# Reshaping a minibinder against NADH dehydrogenase

The target is NADH dehydrogenase from Nitrospirota, possibly a single domain of it.

Target sequence: MTEKMEKQLGTILRKYNREEGNVISILQDLQKKFGHVPREAVYWFSDRLNIPASTFFGVATFYSQFHLKPRGRHIITACLGTACHVRGAVPVEHRIREHLSLGKGEDTTKDMHYTVESVACMGACSLAPVIRIDKKIHSNVLPEEVGNILDESRGIKKR

Starting binder: SRLSPSEKARIARRYQKFSEELKRRVREARGASEAEILRIVMEALEAAEKSFESKEAARFFMLLYMRNWRRMAAFFRAVLAQ

The two are predicted to dock like this:
């Protein structure tokens, strides 16, 4: 743990007492500060507040708002519901991962630019295959279009 | 860390048994409140954490739990949706 990170944790610590009722608030502050809940920070707070680390991790894994790994600057959401599946969503999702050079079990690019997640698509059958990059929705996506869509979202012009 | 490959393998087997048992307990609590399911999860995790004689072993166990957090969270949501 760096000196900078320890100073940041100290600032957060001063807001709270040793009560377990503060666990959610501490996790929220960690996520706001770091973009996710760092494991080192949980153990740091656990030691200083004399609260079991399992209390922090139990809460953090139970509530979906908490992210336990760093997330990329931009979130790509691929819809893999039944209607999207029939219309070719799996090849599209696969092409996204290939374009981003994501290995098995990896969801975030090494440069921390993208995180890929998949969801069930339950109401956009006529728009399938659908991907979302942050707030922008791309419908009727073909696998061969994925490279251009991702390059444009990053500001890379294709020649 | 100080954990040997054989120690890590032993902890991984304990994690697998823990995971199966936790899922079974949560599944058996189908229909319970969100608070009751969280209590089950928290009690199981705390008991597991305390069962280790070394801080290093407990931390490795918790790492294994956290590596599966998305899958576990999805399982909890599915049970609560009943």
């Amino acid at each position: 743990m760096t000196e900078k990170m320890e100073k940041q944790l100290g600032t957060i610590l001063r807001k709270y007492n040793r009560e377990e009722g503060n666990v959610i608030s501490i996790l929220q502050d960690l996520q706001k500060k770091f973009g996710h809940v760092p494991r080192e920070a949980v153990y740091w707070f656990s030691d200083r507040l004399n609260i079991p680390a399992s209390t922090f991790f139990g809460v953090a894994t139970f509530y979906s708002q908490f992210h336990l790994k760093p997330r990329g600057r931009h979130i790509i959401t691929a819809c893999l519901g039944t209607a999207c599946h029939v219309r070719g969503a799996v090849p599209v999702e696969h092409r996204i991962r290939e374009h981003l050079s994501l290995g098995k079990g990896e969801d975030t690019t090494k440069d921390m630019h993208y995180t890929v997640e998949s969801v069930a698509c339950m109401g956009a059958c006529s728009l399938a295959p659908v991907i979302r990059i942050d707030k922008k929705i791309h419908s009727n996506v073909l696998p061969e279009e994925v490279g251009n869509i991702l390059d444009e979202s990053r500001g890379i012009k294709k020649r | 860390s100080r954990l040997s490959p054989s120690e890590k393998a032993r902890i991984a087997r304990r994690y697998q048994k823990f995971s199966e048992e936790l899922k079974r307990r949560v599944r058996e609590a189908r229909g319970a409140s969100e608070a009751e399911i969280l209590r089950i999860v928290m009690e199981a995790l705390e008991a597991a954490e305390k069962s280790f004689e070394s801080k290093e072993a407990a931390r490795f166990f918790m790492l294994l739990y956290m590596r599966n957090w998305r899958r576990m969270a999805a399982f909890f949501r599915a049970v609560l949706a009943q």

All structures and outcomes here were computed, and none was measured in the lab.

## Design 1: Y65L and A73V

Both changes fell in the binder's third helix, where Tyr65 packed against and hydrogen-bonded to target Thr61, and Ala73 grazed the same threonine. Carrying them, the binder was predicted to bind more weakly than the baseline, the starting design.

Val73 reached target Thr61, Tyr63 and Ser64, but Leu65 only brushed Phe57 and Thr61. Leucine cannot make tyrosine's hydrogen bond, and the valine's added contacts apparently did not compensate.

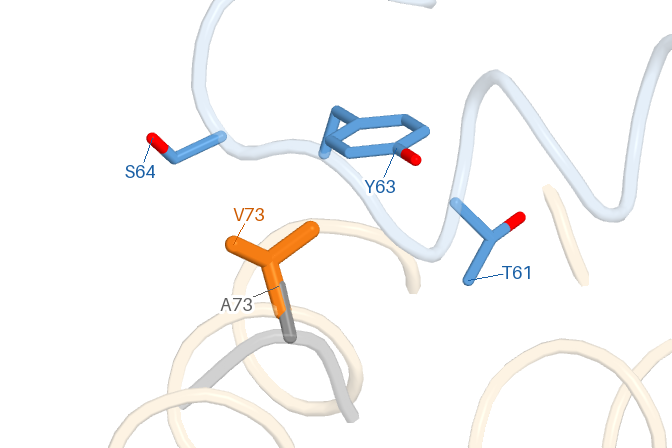
A73V near target Thr61, Tyr63 and Ser64, with the old side chain gray, the new one orange and target residues blue. Only one of the repeated predictions is pictured each time, with dashes for its possible hydrogen bonds; the discussion ignores those that don't recur across predictions.

## Design 2: L38I and L63R

Binder Leu38, in the second helix, rested on target Phe62 and Tyr63, while Leu63, in the third, skimmed target Arg39. This variant's predicted binding was far weaker than the baseline's.

Ile38 kept Phe62 but lost Tyr63, and Arg63 placed a positive charge beside the target's positive Arg39. Repulsion and poorer packing may both have contributed.

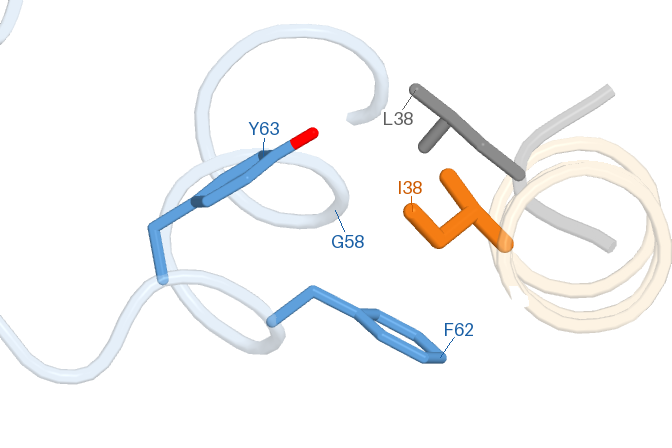
L38I with target Gly58, Phe62 and Tyr63.

## Design 3: E34D and R70A

Glu34, in the binder's second helix, leaned on target Phe62, and Arg70, in the third, formed a salt bridge with target Asp107. The predicted verdict was neutral.

The shorter Asp34 still reached Phe62, while Ala70 had no lasting contact. The bridge to the loop residue Asp107 therefore seemed dispensable.

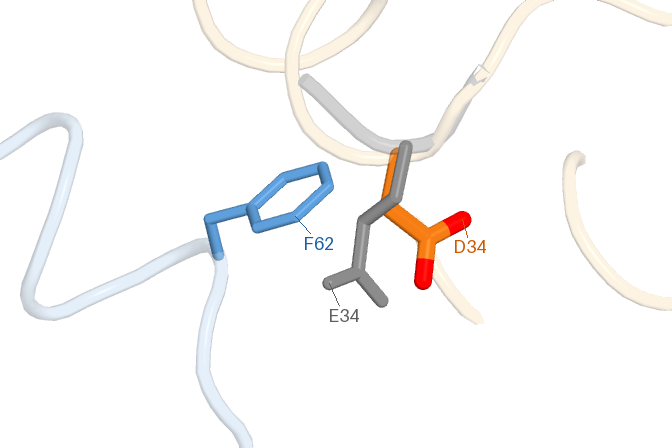
E34D beside target Phe62, with the old binder laid onto the new pose.

## Design 4: L45F and Y65F

Binder Leu45, in the second helix, lightly touched target Ser54 and Gly58, and Tyr65 held target Thr61. Per the model, changing both to phenylalanine probably lowered affinity.

Phe45 packed on Gly58 and Phe65 stayed against Thr61, but the hydrogen bond left with the hydroxyl. Binder Arg77 also lost its bond to the backbone of target Phe62. A ring alone may not suffice at 65, though Phe45 could share the blame.

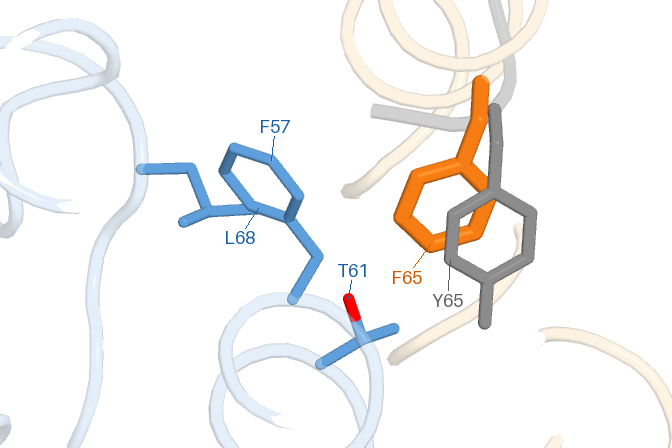
Y65F with target Phe57, Thr61 and Leu68.

## Design 5: E49Y and Y65D

Glu49, in the binder's second helix, hydrogen-bonded to both the side chain and backbone of target Ser54, while Tyr65 bonded to target Thr61. With both replaced, the modelled interaction was far weaker than the baseline's.

The variant could not be placed reliably, so its contacts were unknown. Trading a carboxylate for a bulky ring, and a ring for a short acid, plausibly disrupted two polar anchors at once.

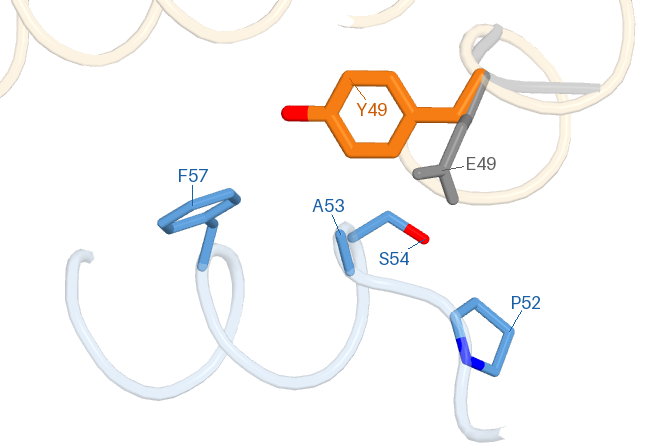
E49Y near target Pro52, Ala53, Ser54 and Phe57, with the variant laid onto the earlier design's pose.

## Design 6: M62V and L63Q

In the binder's third helix, Met62 lay against target Ser54 and Phe57, and Leu63 grazed target Arg39. Set against the baseline, the variant was expected to bind more weakly.

Val62 retained only Phe57, and Gln63 remained a marginal neighbor of Arg39. Valine was probably too short to fill methionine's space, and it also suits helices less well.

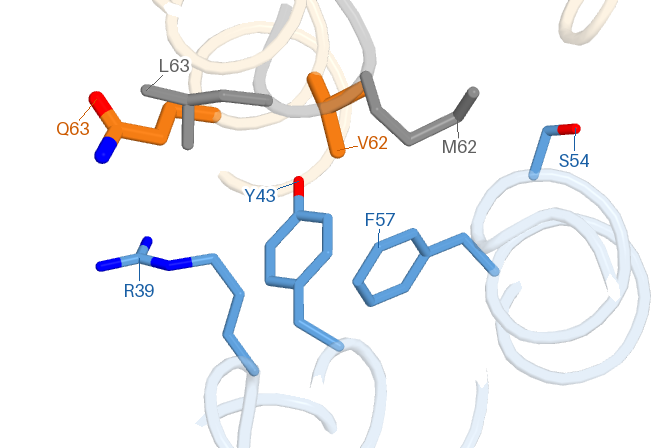
M62V and L63Q with target Arg39, Tyr43, Ser54 and Phe57.

## Design 7: L38Y and Y65S

Binder Leu38 had nestled against target Phe62 and Tyr63, and binder Tyr65 against Thr61. The prediction came back as a large loss.

No trustworthy pose emerged. Tyrosine may have crowded the aromatic patch, while serine offered a hydroxyl without tyrosine's reach or packing surface.

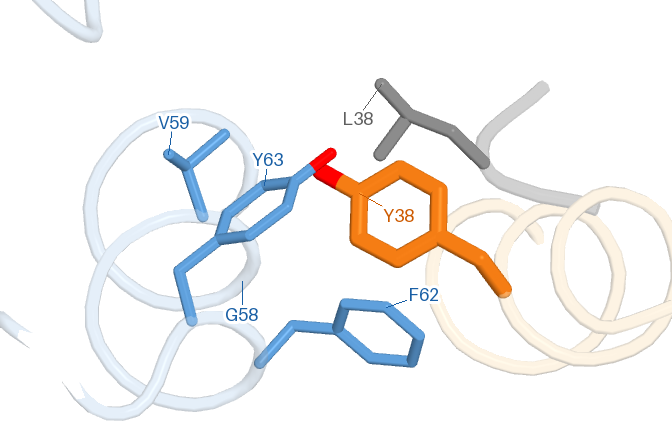
L38Y with target Gly58, Val59, Phe62 and Tyr63.

## Design 8: Y65H and F76Q

These changes replaced two rings on the binder's third helix, Tyr65 on target Thr61 and Phe76 on target Phe62. According to the model, affinity probably fell sharply.

Again the binder's position was uncertain. Both replacements were smaller and more polar, so lost hydrophobic packing was a reasonable explanation.

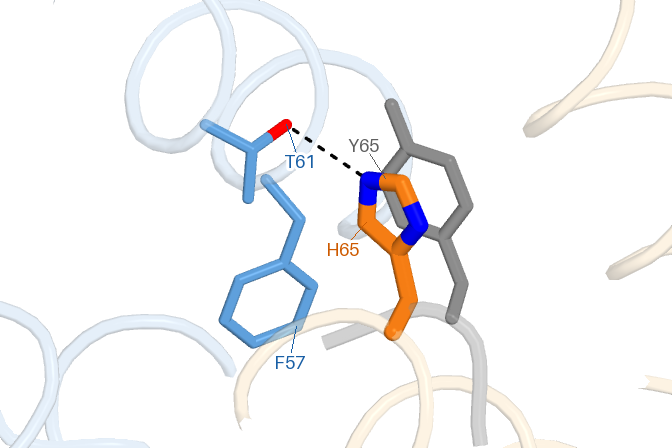
Y65H beside target Phe57 and Thr61.

## Design 9: E34A and R59K

Binder Glu34 touched target Phe62, while Arg59, in the third helix, packed on target Tyr43 and paired with Asp47. Carrying both changes, the binder roughly matched the baseline's predicted binding.

Ala34 still met Phe62, suggesting that position needed neither length nor charge. Lys59 kept Tyr43 but lost the salt bridge, so a long, positive side chain may have been enough.

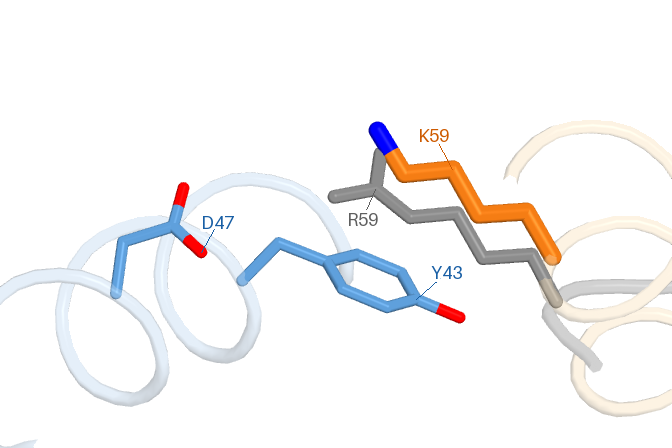
R59K with target Tyr43 and Asp47.

## Design 10: E49D and R59E

Binder Glu49 had supplied hydrogen bonds to target Ser54, and binder Arg59 had engaged Tyr43 and Asp47. Compared with the baseline, this variant was predicted to bind less tightly.

Asp49 touched Ser54 but made neither bond, probably because it was one carbon shorter. Glu59 still packed on Tyr43, but an acid could not pair with Asp47. Either change could explain the decline.

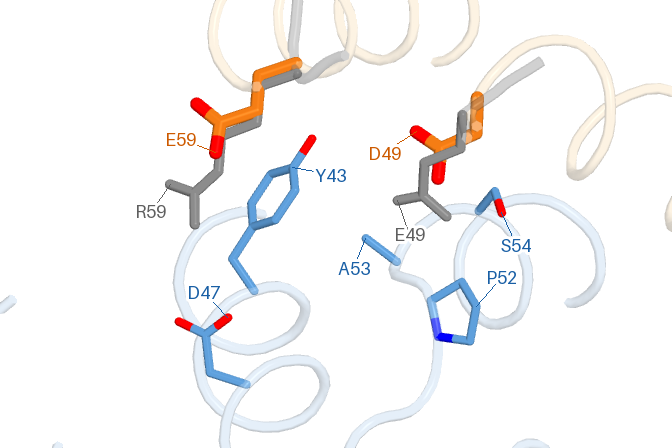
E49D and R59E with target Tyr43, Asp47, Pro52, Ala53 and Ser54.

## Design 11: M62L and L63D

Binder Met62 contacted target Ser54 and Phe57, and binder Leu63 sat at the edge of Arg39. The computed verdict was a gain, and this design became the baseline.

Leu62 kept both contacts and added target Ala53. Asp63 formed a salt bridge with Arg39 and a hydrogen bond to target Tyr43. Complementary charge fitted the poorer results with arginine and glutamine there, although snugger packing by Leu62 may also have helped.

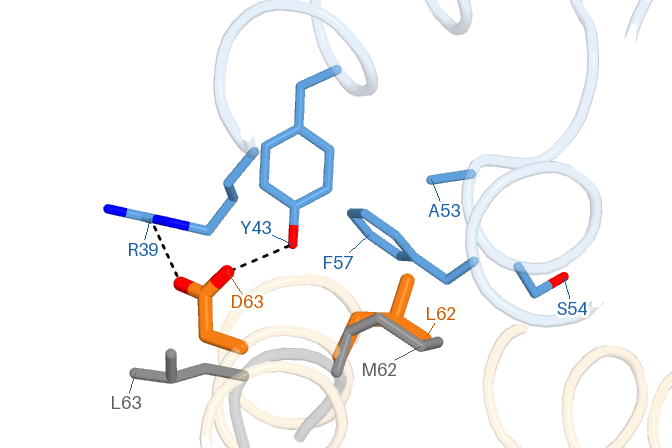
M62L and L63D with target Arg39, Tyr43, Ala53, Ser54 and Phe57.

## Design 12: E46H and M66A

Glu46, in the binder's second helix, skimmed target Pro52 and Ser54. Met66, in the third, packed against target Arg39, Phe57 and Leu68. Per the model, these changes probably raised affinity, and they joined M62L and L63D in the baseline.

His46 packed on Ser54 and hydrogen-bonded to target Thr55. Ala66 gave up Leu68 but kept Arg39 and Phe57, and binder Asp63 now also packed on target Tyr43. Removing bulk may have let the helix settle more comfortably.

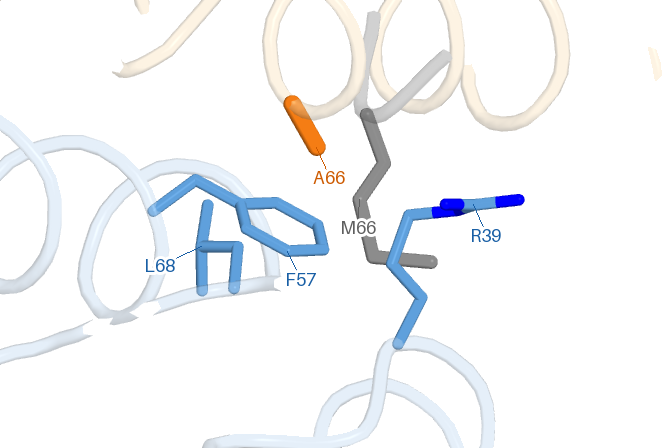
M66A with target Arg39, Phe57 and Leu68.

## Design 13: A73S and A78S

On the binder's third helix, Ala73 brushed target Thr61, and Ala78 had no consistent partner. With two serines, the modelled interaction was about as strong as before, and the baseline stayed.

Ser73 hydrogen-bonded to the Thr61 backbone, while Ser78 remained unengaged. The new bond may merely have replaced one to water.

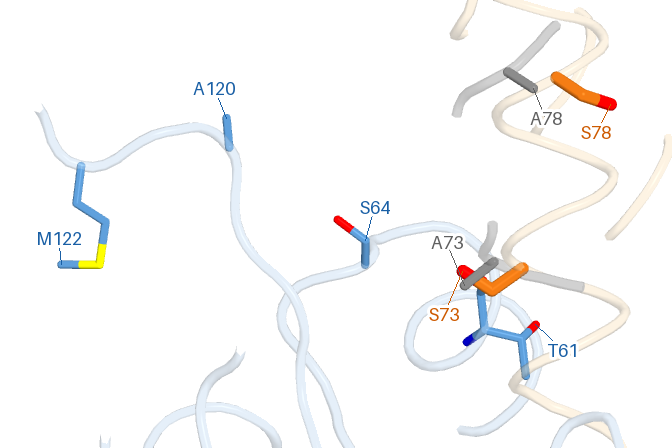
A73S and A78S with target Thr61, Ser64, Ala120 and Met122.

## Design 14: H46E and A73S

Binder His46, which contacted target Ser54 and Thr55, reverted to glutamate, and Ala73, beside target Thr61, again became serine. Variant and baseline were predicted to bind about equally, so neither change was kept.

Glu46 lost the Thr55 bond, and Ser73 again bonded to the Thr61 backbone. Since A73S had looked neutral before, histidine seemed to add little, pointing to M66A as the likelier source of design 12's gain.

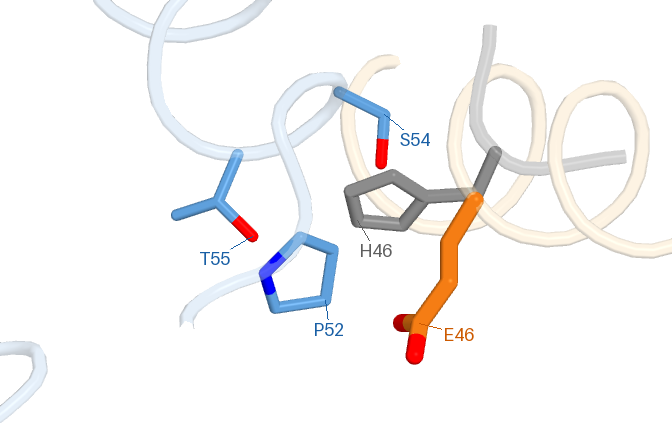
H46E with target Pro52, Ser54 and Thr55.

## Design 15: R59L and A66G

Binder Arg59 packed on target Tyr43, made a backbone hydrogen bond with it and bridged to Asp47. Binder Ala66 rested on target Arg39 and Phe57. The predicted result was a large loss.

Leu59 retained only the Tyr43 packing, and Gly66 hardly reached Arg39, Phe57 or Leu68. Lysine had been tolerated without the salt bridge, so that loss alone seemed insufficient. Removing the positive charge, deleting alanine's methyl group and loosening the helix with glycine could all have mattered.

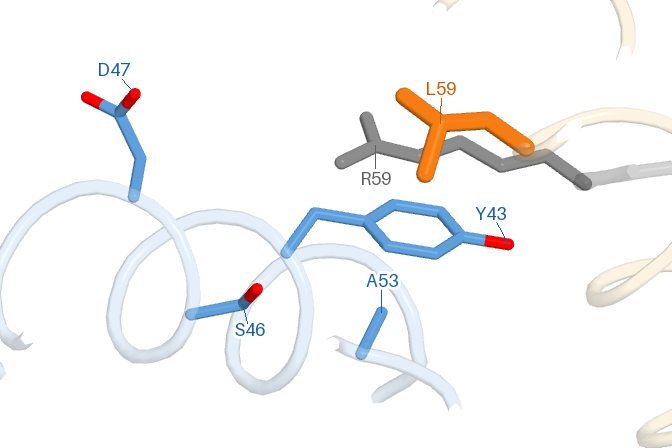
R59L with target Tyr43, Ser46, Asp47 and Ala53.

## What this target wants

The best overall was design 12, carrying E46H, M62L, L63D and M66A. It had a confidently modelled interface and was predicted to bind far better than the starting design.

Final binder: SRLSPSEKARIARRYQKFSEELKRRVREARGASEAEILRIVMEALHAAEKSFESKEAARFFLDLYARNWRRMAAFFRAVLAQ

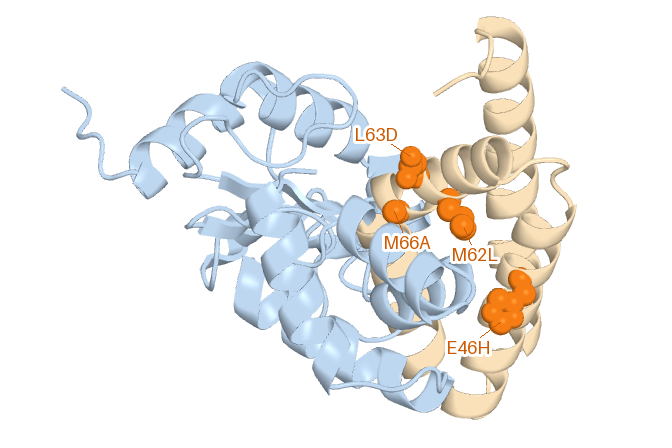
The final complex, with the target pale blue, the binder pale orange and side chains that differ from the start as orange spheres.

Because changes came in pairs, individual preferences remain inferences. The predictions favored hydrophobic cover for target Phe62, supplied by binder Ile37, Leu38, Phe76 and Leu80, with Trp69 against the target's Phe66 to Leu68 loop. Near target Phe57, they favored leucine at binder position 62 and a small alanine at 66.

The preferred polar partners were binder Glu49 for target Ser54, Tyr65 for Thr61, Asp63 for Arg39 and Tyr43, and arginine or lysine at 59 near Tyr43 and Asp47. Binder positions 34, 46, 70 and 78 looked forgiving, as did serine at 73.

The predictions argued against replacing binder Tyr65, since every design that did so fared worse. They also disfavored designs that replaced Leu38 or Glu49, made 76 polar, put valine at 62 or glycine at 66, removed the positive charge at 59, or set a positive charge against target Arg39.